The binder covers a largely hydrophobic patch on its target, a HypC/HybG/HupF family hydrogenase formation chaperone from Actinomycetes. Leucine, valine, phenylalanine and methionine side chains lie there beside a histidine and an arginine. The binder is a nanobody, with loops CDR1, CDR2 and CDR3 set on a framework.

Target: MCLGIPGQVIELVDTGPHLAKVEVNGIKRTISIRLLAEQNVVAGDWVLVHVGFAMAKIDQHEADLTLDAVKKMGQSYFDELDAFQSTAII

Starting nanobody: QVQLVEYGGGSVQAGGYLRLSCVASGSTFSITLMGWYRQAPGKERELVASIFSTGYTNYADSVKGRFTISRDNAKNTVYLQMNSLKPEDTAVYYCAAYSAENLDEEYWGQGTQVTVSS

This is the structural model for those sequences.
Amino acid sequence: MCLGIPGQVIELVDTGPHLAKVEVNGIKRTISIRLLAEQNVVAGDWVLVHVGFAMAKIDQHEADLTLDAVKKMGQSYFDELDAFQSTAII
Amino acid sequence: QVQLVEYGGGSVQAGGYLRLSCVASGSTFSITLMGWYRQAPGKERELVASIFSTGYTNYADSVKGRFTISRDNAKNTVYLQMNSLKPEDTAVYYCAAYSAENLDEEYWGQGTQVTVSS
């Protein structure tokens, strides 16, 4: 079972391979999109984020549904948000 | 620094199985994601399977149902069980490791050859 939190790609980061700045709940962090190298992630795309990595590219509808579902899981939501907030700001 | 060493490569006939292992040593405390990549002659290196320190796994479509990635945290070792091997699985298999804290840092093993004959 995948535990991810939806985030929106703000921009790609040219200084590192497969890095992108992503916003989750108003918080911006740089994460790795290495697992999605073949999917041409661009600014504006939604991704599922887990412990500093994007796991899947999702559309807006999926992002809305996933966020609602994850918030209902309570502890899982806070764990994912905490992990995202602990990711390096670059 | 992290060093990765792969073991378990070799030659088998189609339908056979192999188990690869990747032993990590050094400053492994920050490693968040480990995985296996493979590269066949004339092709780009592609992701085969990965496993997060949390236990979440990810597989390429071409290996789902045939390959299983697992880890032994006590030994800092990641395994790839390869079943129902096909000639198209022939490649050099590389272990890779990544840190969420230092996203620019990536570590690679030297690779192990897997050859599947028909």

Numbering runs sequentially along each chain, not by an antibody scheme, and every change is in the binder. Nothing here has been tested at the bench: structures and binding effects alike are computed. Each candidate is built on, and compared with, the best design so far.

## Candidate 1

Q: CDR1's T32 rests on target V51 and F53, and CDR3's L103 on target L19, T30 and I31. What follows from T to N at position 32 and L to P at position 103?

A: Predicted affinity is much higher, and both changes stay. N32 keeps the same partners. P103 meets target I31, S32, T87 and I89, and its backbone hydrogen-bonds to R34. Binder A100, E101 and D104 newly reach target F53, A88 and I89, respectively. Proline may stiffen CDR3 into a fitting shape, though its effect is not isolated.

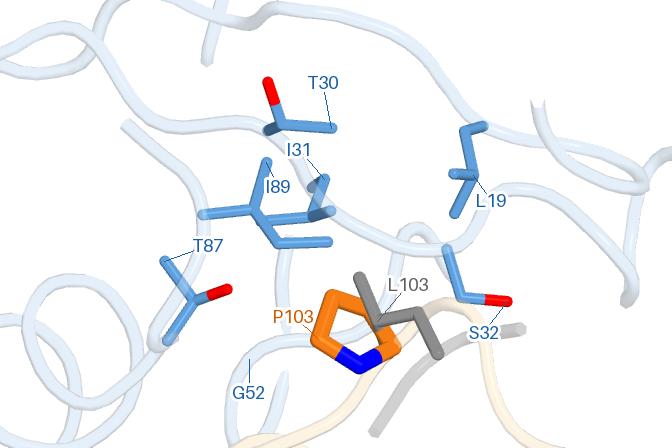
L to P at position 103 near target I31, S32 and I89, with the old side chain gray, the new orange and the target blue. These views use one predicted model apiece and draw its polar contacts as dashes; some don't hold up in repeat predictions, and the text doesn't count them.

## Candidate 2

Q: CDR2's Y56 lies against target L3 and M55, while N58 grazes target L35 and CDR3's N102 grazes target A88. What about Y to M at position 56, N to K at position 58 and N to R at position 102?

A: Predicted affinity is essentially unchanged, so none is kept. M56 adds target H50, K58 hydrogen-bonds to the target L35 backbone, and R102 finds no stable partner. Gains and losses may cancel.

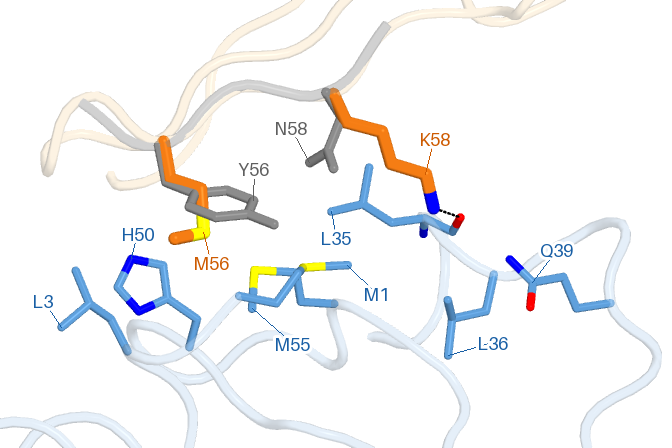
Y to M at position 56 and N to K at position 58, near target L35, H50 and M55.

## Candidate 3

Q: N32 touches target V51 and F53; P103 touches target I31, S32, R34, T87 and I89. How do N to R at position 32 and P to Q at position 103 fare?

A: Predicted affinity is far lower, with no reliable placement of the binder. Arginine may crowd a hydrophobic spot, and glutamine may loosen the loop.

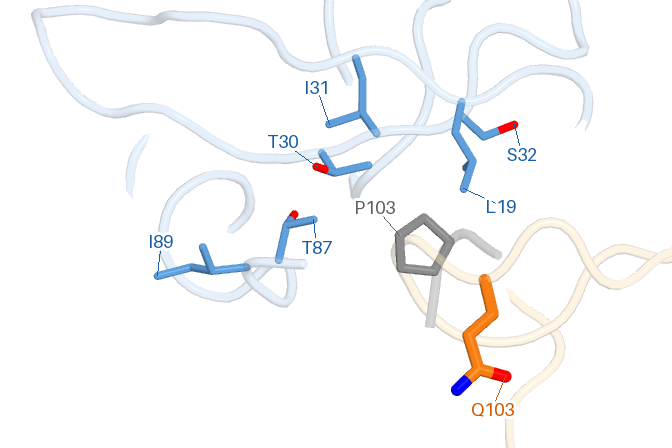
P to Q at position 103, near target I31, S32 and I89.

## Candidate 4

Q: CDR1's F29 has no stable partner, N58 grazes target L35, and CDR3's Y98 leans on target R34 and F53. What comes of F to S at position 29, N to K at position 58 and Y to Q at position 98?

A: Predicted affinity is higher, and all three carry forward. S29 stays free. K58 rests on target L35 and hydrogen-bonds to the M55 backbone; Q98 keeps target F53 and hydrogen-bonds to S32. Framework Y37 and L47 engage target R34 and L35. These gains plausibly outweigh P103's lost backbone bond and binder E46's approach to the like-charged target E38.

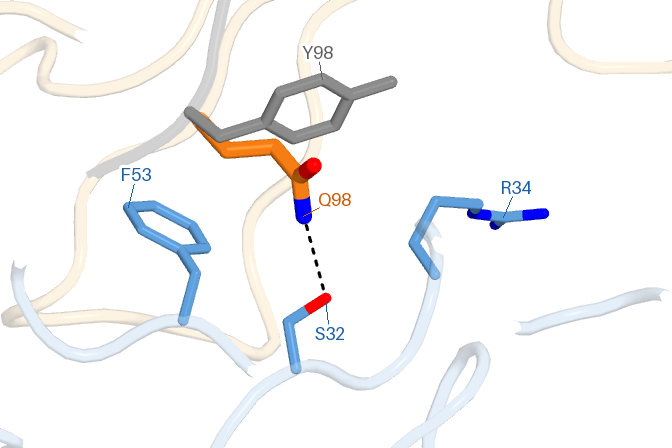
Y to Q at position 98, near target S32, R34 and F53.

## Candidate 5

Q: CDR2's F52 spans target L35, H50, V51, F53 and M55. P103 and D104 share target I89. What happens with F to L at position 52, P to S at position 103 and D to W at position 104?

A: Predicted affinity falls steeply, and the docking is uncertain. Leucine may underfill the ring's site, but the CDR3 changes could matter equally.

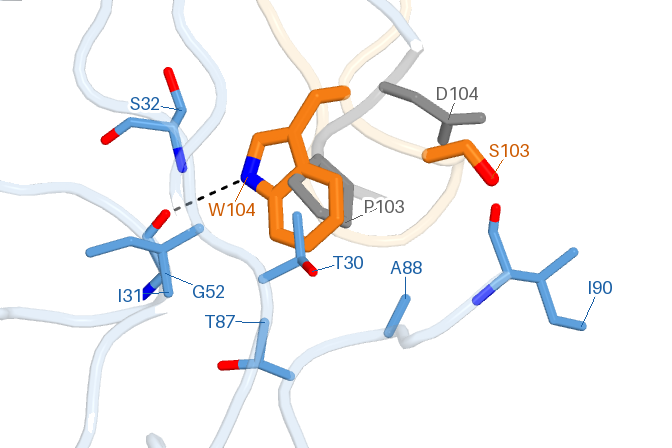
P to S at position 103 and D to W at position 104, near target I31, S32 and T87.

## Candidate 6

Q: N32 and F52 share target V51 and F53, and CDR2's S50 brushes target L35. What of N to S at position 32, S to N at position 50 and F to D at position 52?

A: No dependable complex emerges, and predicted affinity is much lower. Burying aspartate's charge among hydrophobic side chains is a likely cost.

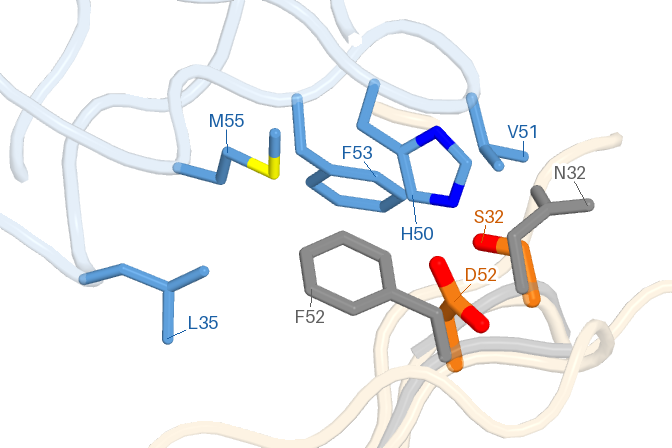
F to D at position 52 and N to S at position 32, overlaid on the earlier pose near target V51 and F53.

## Candidate 7

Q: F52 and T54 both touch target H50, T54 with a hydrogen bond, and CDR3's S99 grazes target F53. Where do F to Y at position 52, T to S at position 54 and S to W at position 99 lead?

A: To far lower predicted affinity and a doubtful pose. The first two look mild, yet a buried hydroxyl or missing methyl can be costly, and tryptophan may not fit.

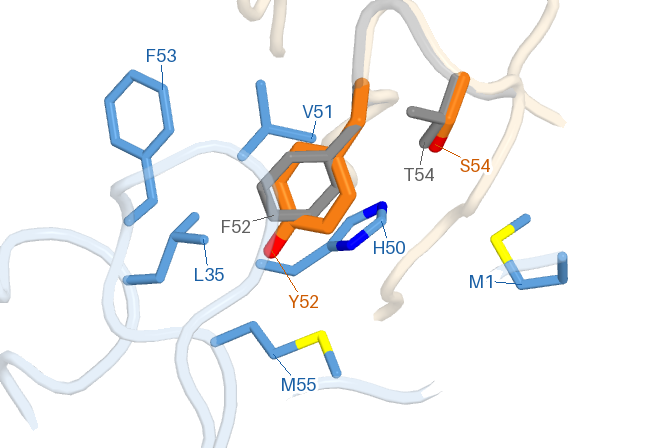
F to Y at position 52 and T to S at position 54, overlaid on the earlier pose near target H50 and M55.

## Candidate 8

Q: CDR1's L33 touches target L35 and F53, A100 target G52 and F53, and D104 target I89. How about L to A at position 33, A to S at position 100 and D to Y at position 104?

A: Predicted affinity drops sharply, without a trustworthy pose. Among other possibilities, alanine may leave a gap where leucine fitted.

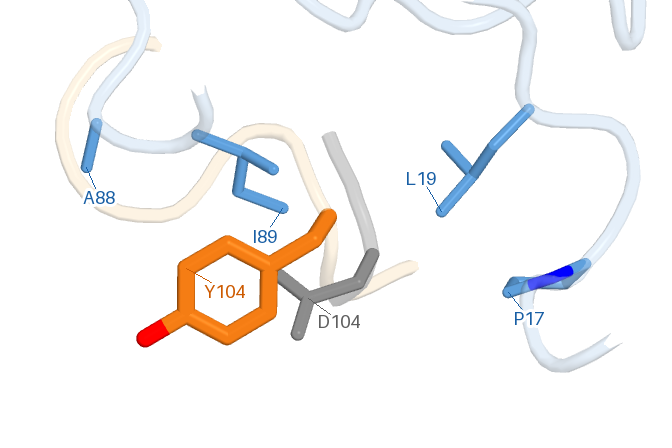
D to Y at position 104, overlaid on the earlier pose near target L19 and I89.

## Candidate 9

Q: L33 and A100 flank target F53, while P103 touches target L19, I31, S32 and I89. What results from L to T at position 33, A to T at position 100 and P to V at position 103?

A: Predicted affinity is much lower, and the binder's placement is unresolved. All three branch near the backbone, which may distort the loops.

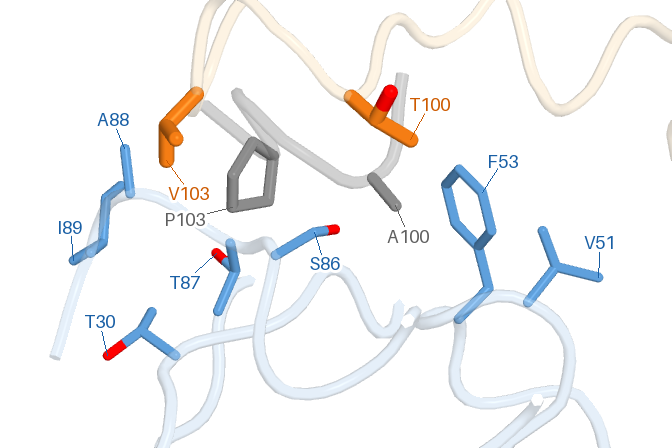
P to V at position 103 and A to T at position 100, overlaid on the earlier pose near target F53 and I89.

## Candidate 10

Q: L33 and A100 touch target F53, and T54 bonds to target H50. What do L to E at position 33, T to E at position 54 and A to P at position 100 do?

A: They leave predicted affinity far lower and the pose unreliable. Glutamate probably suits this hydrophobic face poorly, and proline here may bend CDR3 away.

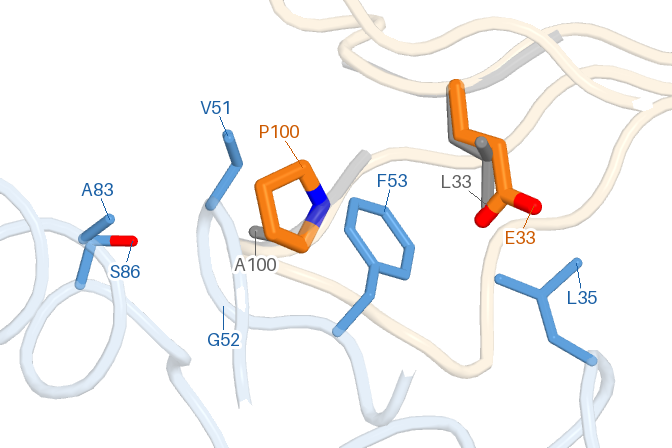
A to P at position 100 and L to E at position 33, overlaid on the earlier pose near target L35 and F53.

## Candidate 11

Q: S50 brushes target L35, Y56 touches target M55, and CDR3's E105 has no stable partner. What follows from S to G at position 50, Y to M at position 56 and E to V at position 105?

A: Predicted affinity is higher, and all three are adopted. Flexible M56 settles against target C2, H50 and M55, while G50 and V105 make no lasting contact. Methionine may fit more snugly, but it also appeared in the neutral candidate 2, so its companions may matter.

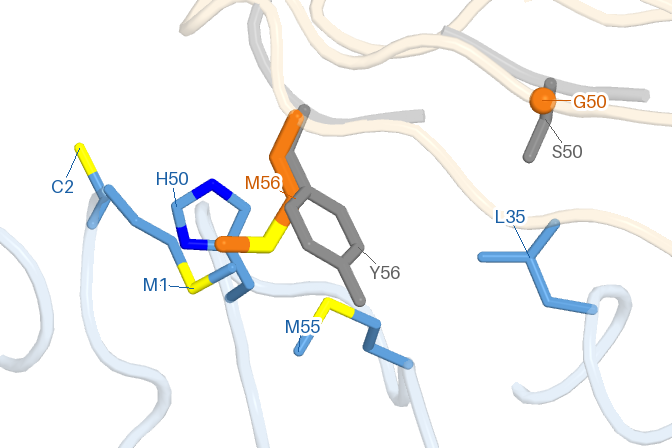
Y to M at position 56 and S to G at position 50, near target C2, L35, H50 and M55.

## Candidate 12

Q: A100 sits on target G52 and F53, and N102 skims target A88. How do A to M at position 100 and N to V at position 102 compare?

A: Predicted affinity is lower. M100 reaches target V51, F53 and A83, but V102 is unengaged and P103 leaves target S32. The extra bulk may displace the loop.

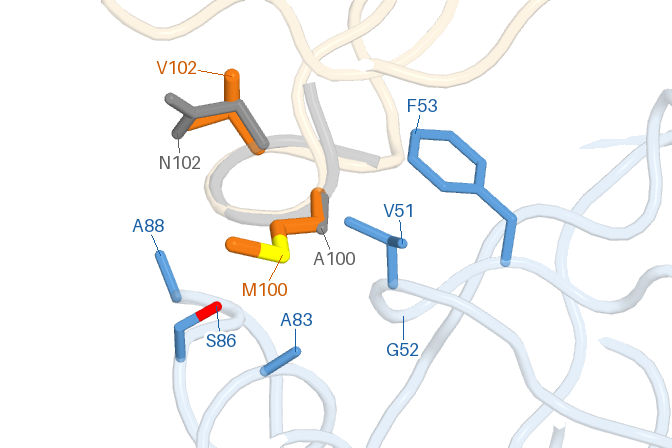
A to M at position 100 and N to V at position 102, near target F53, A83 and A88.

## Candidate 13

Q: L33 touches target L35 and F53, and E101 pairs backbone to backbone with target A88. What about L to Y at position 33 and E to R at position 101?

A: Much lower predicted affinity results. Both keep their partners, but F52 loses target V51 and Q98 its bond to target S32. Tyrosine may push its neighbours aside.

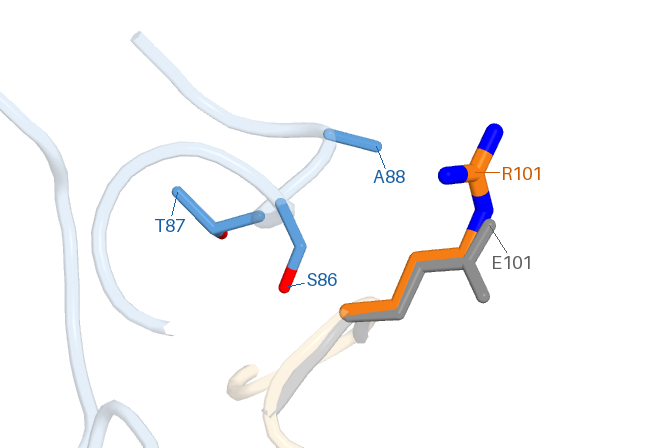
E to R at position 101, near target S86, T87 and A88.

## Candidate 14

Q: F52 and A100 meet target F53, and D104 meets target I89. What comes of F to K at position 52, A to M at position 100 and D to N at position 104?

A: Predicted affinity is far lower, with no convincing pose. Lysine trades a broad ring for a charge, probably unwelcome here.

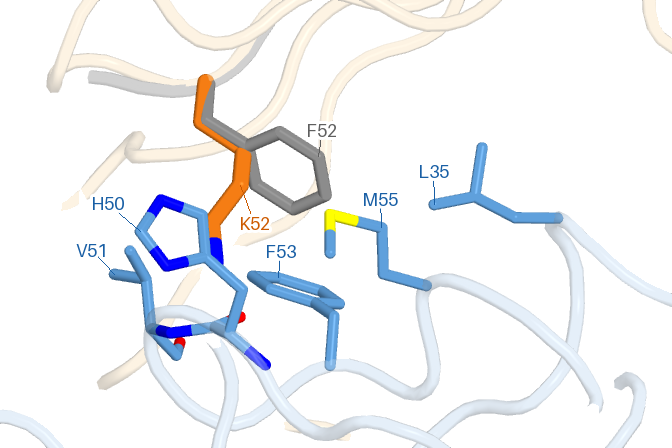
F to K at position 52, overlaid on the earlier pose near target L35, V51 and F53.

## Candidate 15

Q: P103 and D104 touch target I89, and CDR3's E106 forms a salt bridge with target R34. What of P to S at position 103, D to E at position 104 and E to P at position 106?

A: Predicted affinity is sharply lower. S103 shifts to target F53, and E104 to target L19 and R34. P106 touches R34 without a salt bridge, N32 loses its contacts, and Q98 its hydrogen bond. CDR3 appears to rearrange.

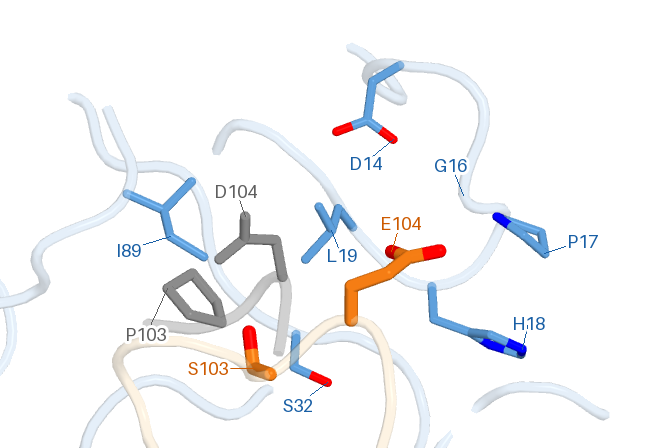
P to S at position 103 and D to E at position 104, near target L19, S32 and I89.

## Candidate 16

Q: T54 bonds to target H50, K58 to the target M55 backbone, and E101 to target A88. What happens with T to D at position 54, K to A at position 58 and E to Y at position 101?

A: Predicted affinity is much lower. D54 and Y101 preserve their bonds, and Y101 also leans on A88, but A58 loses the target. Lysine's absence is the visible cost, though contacts may not explain so large a drop.

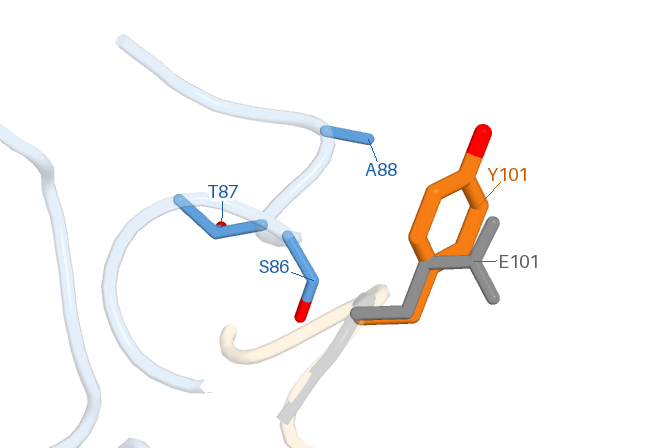
E to Y at position 101, near target S86, T87 and A88.

## Candidate 17

Q: A100 touches target G52 and F53, E101 target A88, and E106 target R34. How do A to Y at position 100, E to Y at position 101 and E to W at position 106 fare?

A: The pose is uncertain and predicted affinity far lower. The rings may crowd CDR3, and tryptophan cannot form the salt bridge.

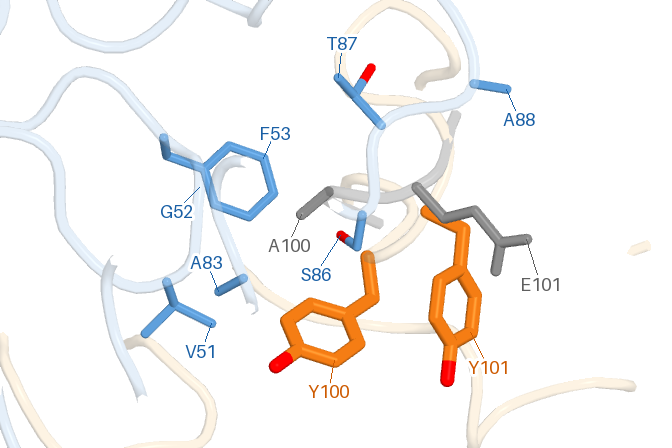
A to Y at position 100 and E to Y at position 101, overlaid on the earlier pose near target F53 and A88.

## Candidate 18

Q: T54 bonds to target H50, Q98 bonds to target S32, and P103 nestles beside target I31. What follows from T to F at position 54, Q to M at position 98 and P to S at position 103?

A: Predicted affinity is much lower, with no credible placement. Losing hydrogen-bonding side chains along with proline's rigidity could explain it.

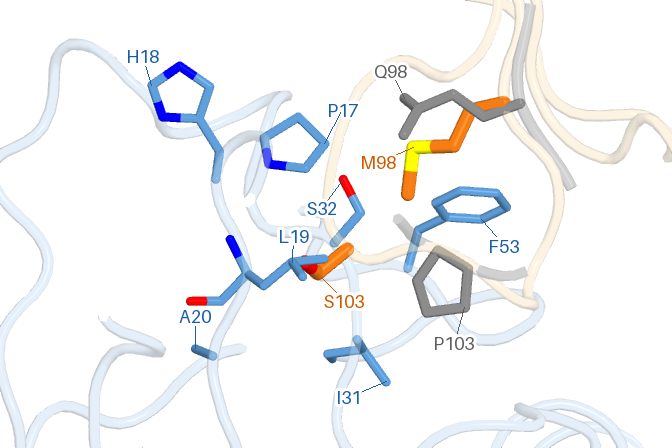
P to S at position 103 and Q to M at position 98, overlaid on the earlier pose near target I31, S32 and F53.

## What the target wants

Candidate 11, which also carries the changes of candidates 1 and 4, is the best overall. Its modelled interface is confident, and its predicted affinity is far higher than the start's.

Final nanobody: QVQLVEYGGGSVQAGGYLRLSCVASGSTSSINLMGWYRQAPGKERELVAGIFSTGMTKYADSVKGRFTISRDNAKNTVYLQMNSLKPEDTAVYYCAAQSAENPDVEYWGQGTQVTVSS

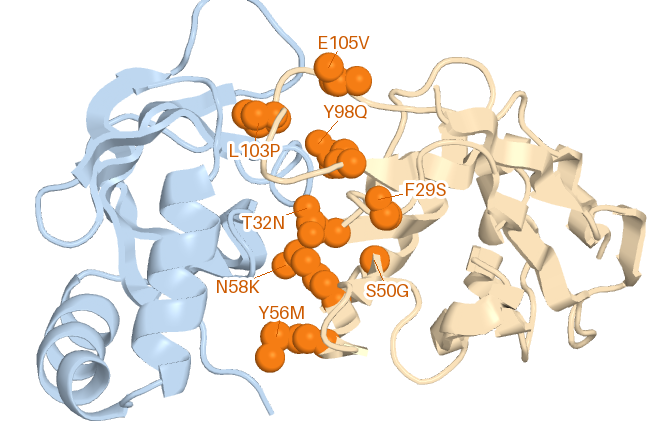
The final complex, with the target pale blue, the binder pale orange and changed side chains as orange spheres.

Since changes came in groups, single-position preferences remain inferences. The predictions favor binder F52 and L33 on the hydrophobic patch around target L35 and F53, with modest N32 and small A100 alongside and M56 against target M55. They favor P103 between target I31 and I89, and E101's backbone paired with target A88. Around this core, they favor polar links from binder T54 to target H50, K58 to the target M55 backbone, Q98 to target S32 and E106 to target R34.

They argue against charge or altered size at binder positions 33 and 52, bulk at 100, replacing P103 and giving up those polar links.